Designing a minibinder for a MarR family regulator

The binder covers a mostly helical surface of a DNA-binding MarR family transcriptional regulator from Actinomycetes. This surface mixes hydrophobic patches with arginines and short loops. Every structure here is computed, and each verdict on binding is a prediction from the modelled interface, not a measurement.

Target sequence: MPSRRTNARTVAPPVTDELVDSVLAASRALVALSARSIATAPEVTLPQFRMLVVLDSGARNLSALAEALDVAPSTAMRMVDRLVDAGLVERRVQPEDRRQTLLRLTTRGHRTVQKVTGYRRRELATVLAQVDPAQREAVGQALTAFAHAAETVWGSVATDETVATLP

Starting binder, 81 residues: SALAQVVKQYLLSGDPPAFLSKKKLRKLVNEDGEVDPELERIVEEFLDEVNNNPDITVEQAIEAAERFADRVEEYRRRRRQ

This is the structural model for those sequences.
Amino acid sequence: MPSRRTNARTVAPPVTDELVDSVLAASRALVALSARSIATAPEVTLPQFRMLVVLDSGARNLSALAEALDVAPSTAMRMVDRLVDAGLVERRVQPEDRRQTLLRLTTRGHRTVQKVTGYRRRELATVLAQVDPAQREAVGQALTAFAHAAETVWGSVATDETVATLP
Amino acid sequence: SALAQVVKQYLLSGDPPAFLSKKKLRKLVNEDGEVDPELERIVEEFLDEVNNNPDITVEQAIEAAERFADRVEEYRRRRRQ
Repeated sequence: MPSRRTNARTVAPPVTDELVDSVLAASRALVALSARSIATAPEVTLPQFRMLVVLDSGARNLSALAEALDVAPSTAMRMVDRLVDAGLVERRVQPEDRRQTLLRLTTRGHRTVQKVTGYRRRELATVLAQVDPAQREAVGQALTAFAHAAETVWGSVATDETVATLP
Repeated sequence: SALAQVVKQYLLSGDPPAFLSKKKLRKLVNEDGEVDPELERIVEEFLDEVNNNPDITVEQAIEAAERFADRVEEYRRRRRQ
């Protein structure tokens, strides 16, 4: 009778459900924070905020912007028109070759993004202040390790540098 | 579900193209790398709802992410029988 029908792991322990549940709980808190942070800029909708974040990493033509947001070009055009009318985005015509217009944030557009991301940073600092000081470095190291592993498993497209804008 | 949380975080973080493009989302939900028309439709409908609605609210996007994750899990259950 085989006494070892199923092998046991002898190298590293498996990921437990308790560990996964801990990550899910943290994720729910982070999603709630992100939602509250966007509410600090009620002058923009969620898609407009996402467009501002993409442009905060650098100016883009309309086609590149639509691709970055995975939206139809006509949708991107309408969103850009609204943001230009609101003074958050400006167009700069590039007549040299492509007739390409570059889109970039105005100073007010940058400030809108910074209002949201600044709120996130302050709230995270408040939450971390509730963590036992002796544990804060370990929390930071664990989160850095998680982010690195997630990037490996899920990949980034490569690209862009990312601004790593915080959630 | 874990899928729902990943999708919500992406929608709200402001870095959607690199992570939740159609290609990435397809990879995230496919178990075997094969393209299935039903799963493709689920992905396309979700991306259209959240990316091509310029007036979508944060609450609506969160709800859409929950519905998307539910549809993917239901599809997975039927496929495994």

At the start, the binder's helix 1 lies along target S27, V31 and S34, with binder L12 reaching target I38 and L46. The end of helix 3 hydrogen bonds to the target backbone between L69 and A72, and in the following loop binder D55 forms a salt bridge with target R82. Mutations are always in the binder. Each mutant is made from and compared with the working design, the best so far, which is initially the starting binder.

What happens with V50→I in helix 3 and I62→A in helix 4?

Prediction: The modelled interface deteriorates sharply. I50 grazes target R50, as valine did, and also P47, while A62 loses a faint contact with target A35. The pose shifts, breaking hydrogen bonds from binder K22 and N52 to the target and separating binder V58 from target L46. Since the mutated contacts are so light, disturbed packing within the binder may be responsible.

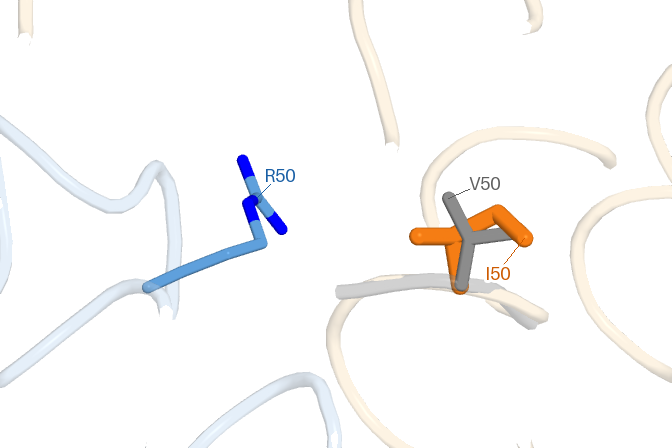
V50→I beside target R50, with the old side chain gray, the new one orange and target residues blue, as in all close-ups. Throughout, dashed lines are the polar contacts of just the one model drawn; the text goes by what most predictions agree on, which may be fewer bonds.

How does the binder respond to A18→F in the first loop and K24→L in helix 2?

Prediction: The modelled interface is essentially unchanged. Neither residue at position 18 makes a steady contact. L24 gives up the lysine's packing against target V157, which suggests that this contact is dispensable.

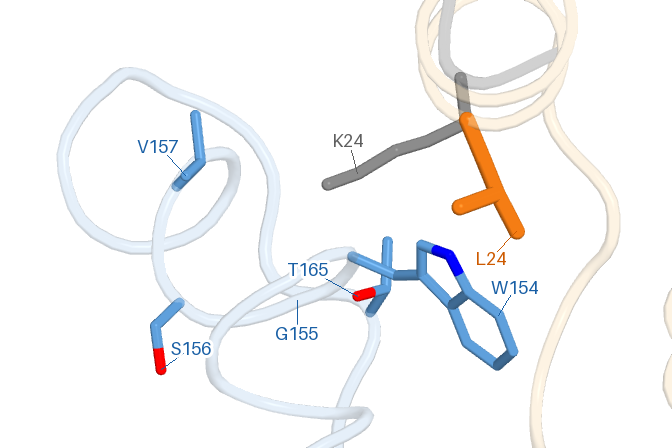
K24→L near target W154, G155, S156 and V157.

What if K24→E is paired with A61→K in helix 4?

Prediction: A large deterioration follows. K24 formerly met target V157 and A61 brushed target L46, but the mutant cannot be placed reliably, so its contacts are unknown. Reversing one charge or putting another near a leucine could each be costly.

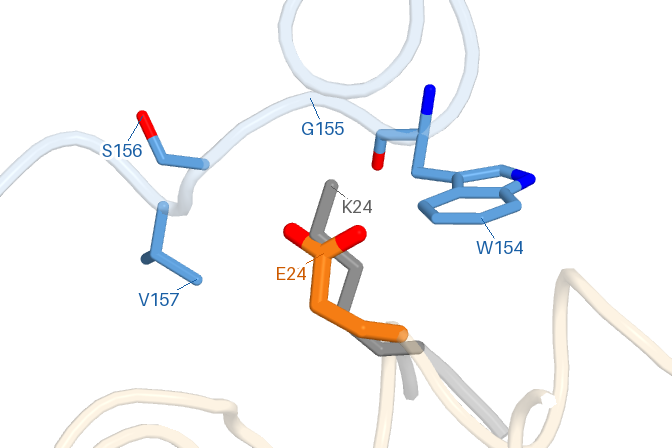
K24→E, overlaid on the earlier pose, near target W154, G155, S156 and V157.

What comes of N52→D at the end of helix 3 and D55→E in the following loop?

Prediction: The modelled interface holds roughly steady. D52 loses the asparagine's hydrogen bond to the backbone of target A72 and only skims V71. E55 keeps the salt bridge with target R82, which apparently accepts either length of acidic side chain.

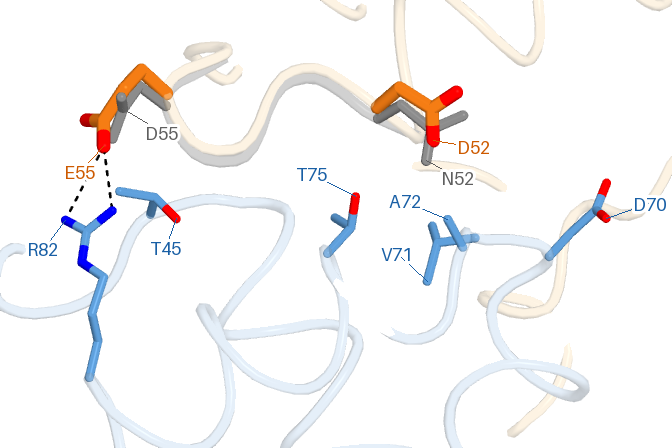
N52→D and D55→E among target T45, D70, V71, A72, T75 and R82.

How does Q5→A in helix 1 fare alongside A18→F?

Prediction: The modelled interface deteriorates. Glutamine rested against target S27, which alanine scarcely reaches, and F18 makes just a glancing contact with target A147. The pose shifts, costing binder L12 its contact with target A35 and binder K22 its hydrogen bond to target D70. A18→F was tolerated in an earlier pair, so the shortened side chain at position 5 is the likelier cause.

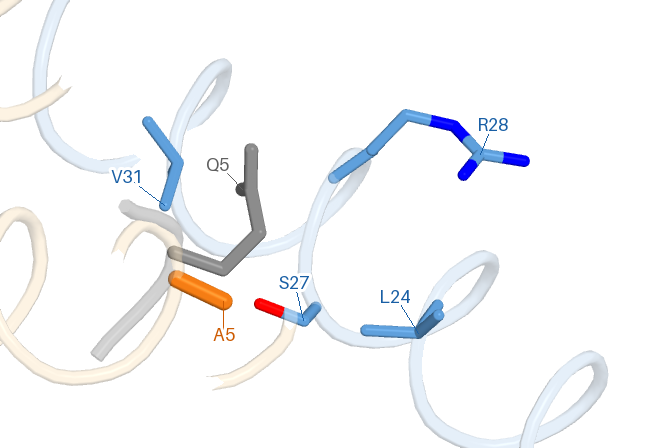
Q5→A facing target L24, S27, R28 and V31.

And what about Q5→V together with K24→E?

Prediction: Here the modelled interface deteriorates greatly. V5 keeps contact with target S27 and adds R28, and binder A2 picks up target L24. However, E24 leaves target V157, binder V6 leaves target W154, and the hydrogen bond from binder K22 to target D70 disappears. Both mutants carrying E24 fare badly, whereas leucine was tolerated. This casts suspicion on the negative charge, though it is never tested alone.

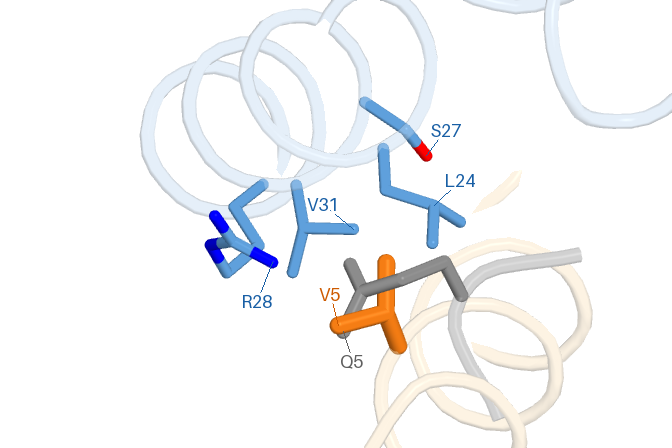
Q5→V facing target L24, S27, R28 and V31.

What is the effect of S21→T in the first loop and R26→L in helix 2?

Prediction: The modelled interface improves. Threonine, with its extra methyl group, settles against target D70, which serine only brushed. Position 26 has no steady target contact before or after, so any effect there is probably indirect. The pair comes out ahead despite binder V58 losing target L46, and this mutant becomes the working design.

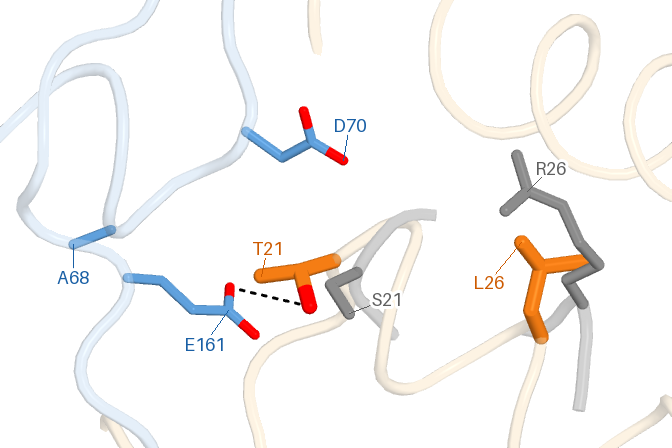
S21→T and R26→L, shown with target A68, D70 and E161.

Where do Q9→Y in helix 1 and L20→A in the first loop lead?

Prediction: They lead to a deterioration. Q9 hydrogen bonded to the backbone of target S27 and lay against V31, while tyrosine merely skims V31 and S34, perhaps because its ring fits poorly. A20 keeps the leucine's faint contacts with target L69 and D70, but nearby binder P16 and F19 both lose target V53.

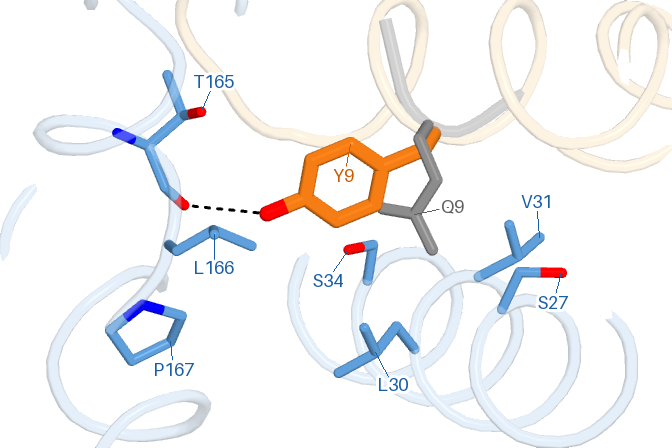
Q9→Y near target S27, L30, V31, S34 and P167.

What follows from L12→I in helix 1 combined with L20→D?

Prediction: The modelled interface deteriorates markedly. Isoleucine branches closer to the backbone than leucine does. It retains target S34, A35 and the backbone hydrogen bond to R120, and adds V31, but no longer reaches I38 or L46. D20 loses touch with the target, possibly repelled by its D70, and binder F19 comes away from target R50, V53 and V54. New hydrogen bonds from binder Q9 and S13 do not compensate.

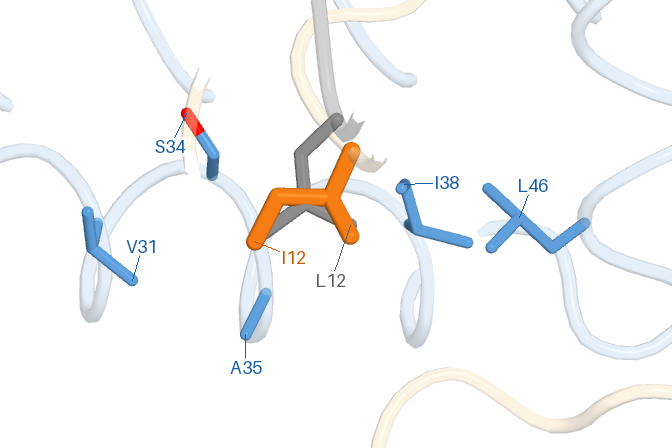
L12→I among target V31, S34, A35, I38 and L46.

How do L11→G in helix 1 and L47→P in helix 3 affect the complex?

Prediction: The deterioration is severe. Position 11 still grazes target L46 and R50, and position 47 still grazes target D70, but binder N51 loses its hydrogen bond to the D70 backbone. Glycine and proline both tend to destabilize helices, so the damage may lie in the binder's own fold.

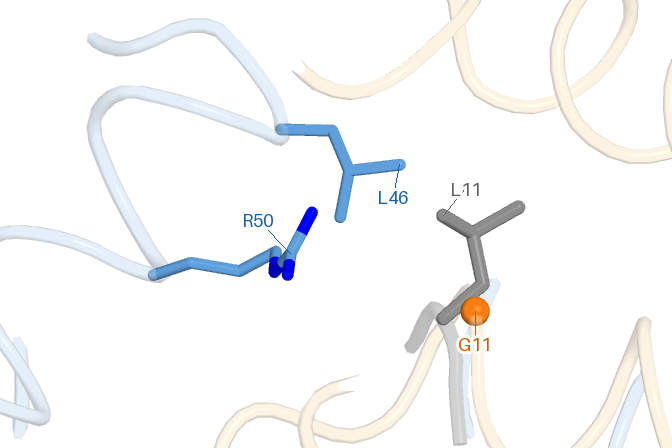
L11→G beside target L46 and R50.

What results from A18→P in the first loop and I56→T in the loop before helix 4?

Prediction: The modelled interface deteriorates substantially. T56 keeps the isoleucine's contact with target P47 and adds a backbone hydrogen bond to L46, while position 18 stays clear of the target. Yet binder P16 loses target V53, binder F19 loses target R50, and binder N51 loses its bond to the target D70 backbone. The proline may reshape the first loop, although a polar residue at 56 could also contribute.

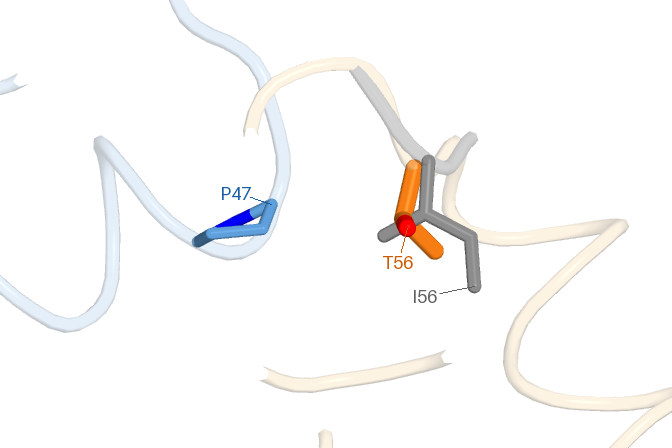
I56→T beside target P47.

What do Q9→L in helix 1 and P54→E in the loop after helix 3 bring?

Prediction: They bring an improvement. L9 trades the glutamine's hydrogen bond for hydrophobic contact with target L30, while keeping V31. E54 preserves the proline's backbone hydrogen bond to target T45 and contact with M79. It also lies against target T75 and R78, and its carboxylate forms salt bridges with R78 and R82. Binder N52 exchanges contact with target V71 for a hydrogen bond to T75. Both mutations suit their surroundings, so neither can take sole credit, and both enter the working design.

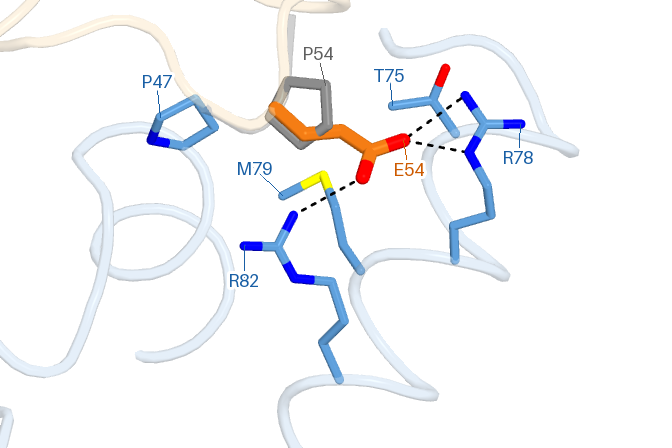
P54→E among target P47, T75, R78, M79 and R82.

What happens when the first loop takes P17→S and L20→P?

Prediction: The modelled interface improves, although the contacts do not show why. S17 drops a faint contact with target V157, P20 brushes target L69 and D70 where leucine brushed R50 and D70, and binder L12 loses target A35. Moving the proline may favor a suitable loop shape. The working design takes on both mutations.

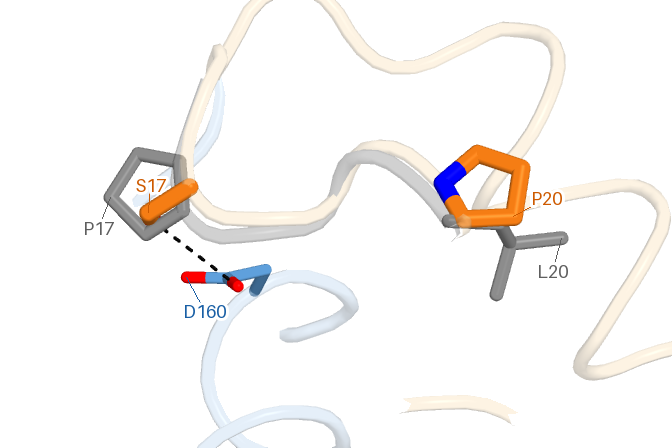
L20→P and P17→S, shown with target D160.

How does the design respond to S13→N just after helix 1 and N53→R just after helix 3?

Prediction: The modelled interface deteriorates. N13 keeps the serine's light contacts with target F49 and R120 but loses D160, and R53 grazes target P47 just as asparagine did. These small changes explain little, though a positive charge may be unwelcome in a loop that faces target arginines.

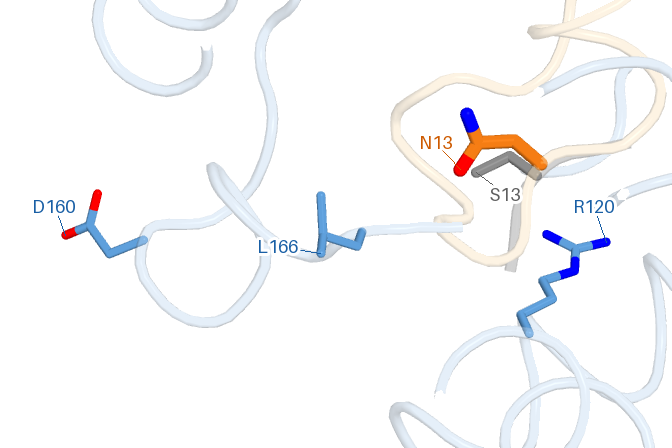
S13→N near target R120, D160 and L166.

What is the outcome of K8→I and L9→V, both in helix 1?

Prediction: The result is a deterioration. I8 meets target V31 as lysine did, but the shorter V9 loses target L30 and only skims V31 and P167. Binder L12 regains target A35, while binder V50 loses a backbone hydrogen bond to target R50. Reduced reach at position 9 is a plausible cause, and both new residues also favor helices less.

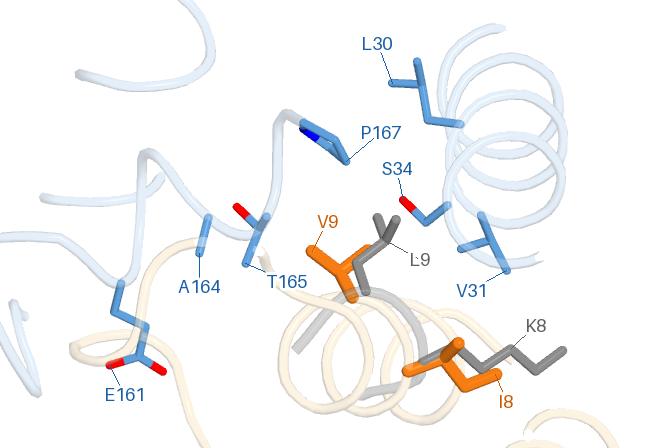
L9→V and K8→I near target L30, V31, S34 and P167.

What about L47→Y in helix 3 with D55→W in the following loop?

Prediction: The modelled interface deteriorates heavily. Tryptophan lies against target R82 but cannot replace the salt bridge, which the tolerated glutamate preserved. Y47 grazes target D70 as before. Elsewhere, binder F19 loses target V53 and V54, and binder L28 loses target W154, so the bulky tyrosine may also be disturbing the binder's packing.

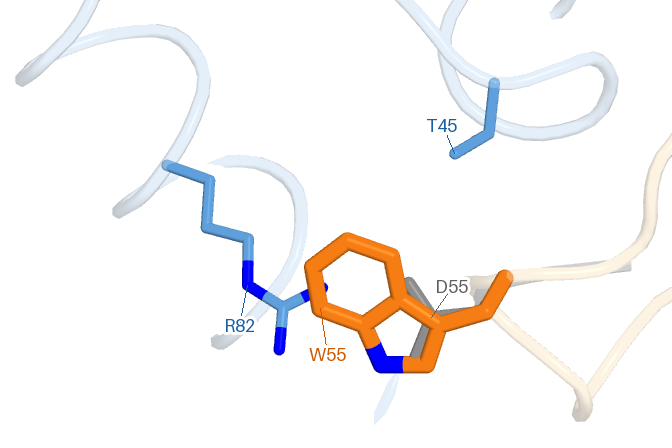
D55→W beside target T45 and R82.

How do S17→G and T21→N in the first loop compare with the working design?

Prediction: The modelled interface stays about level. G17 brushes target T162 where serine had no steady contact, and N21 rests against target D70 as threonine did. That contact seems not to require threonine specifically. The working design is kept.

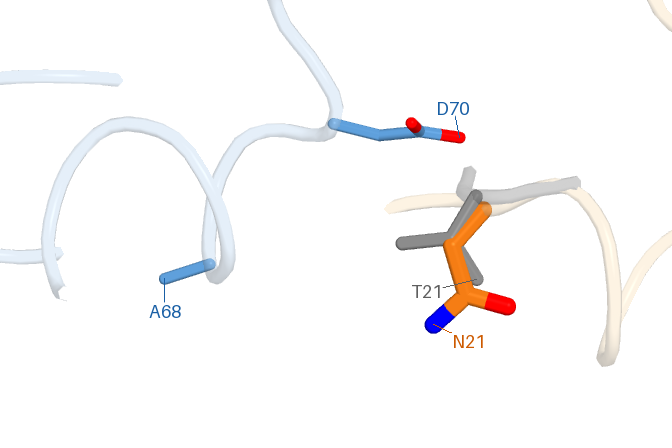
T21→N beside target A68 and D70.

The best design overall carries Q9→L, P17→S, L20→P, S21→T, R26→L and P54→E. Its interface is modelled with confidence and is predicted to be far better than the starting one.

Final binder: SALAQVVKLYLLSGDPSAFPTKKKLLKLVNEDGEVDPELERIVEEFLDEVNNNEDITVEQAIEAAERFADRVEEYRRRRRQ

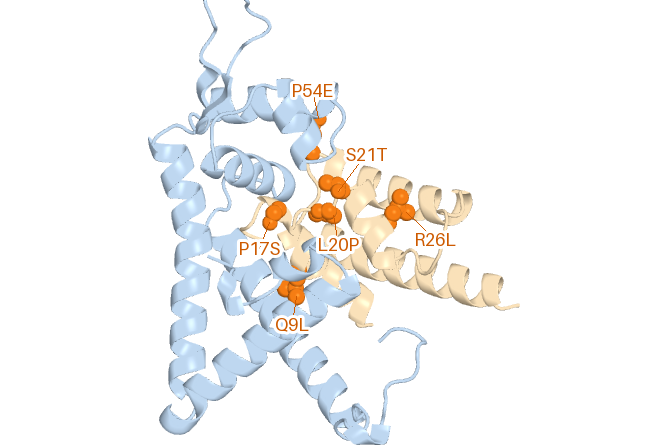
The final complex, with the target pale blue, the binder pale orange and side chains that differ from the start as orange spheres.

Because mutations come in pairs, lessons about single positions remain inferences. The predictions favor leucine at binder positions 9 and 12, long enough to reach target L30 and V31 from the former and I38 and L46 from the latter. They also favor keeping Q5 against target S27. In the final model, binder V6 and L28 cover target W154, and binder P16 and F19 cover target V53 and V54. Several poorer mutants lose some of this hydrophobic cover.

On the polar side, the predictions favor acidic residues at binder positions 54 and 55, facing target R78 and R82, with I56 beside target P47. They favor threonine or asparagine at binder position 21 against target D70, a proline at 20, and intact hydrogen bonds from binder K22 and N51 to the target's L69 and D70 region.

The modelled results argue against acidic residues at binder positions 20 and 24, shorter or β-branched replacements at 5, 9 and 12, and aromatic rings at 9 and 55. They also discourage glycine or proline within the helices, and changes to residues such as binder L47, V50 and I62, which may support the fold even where they touch the target only lightly.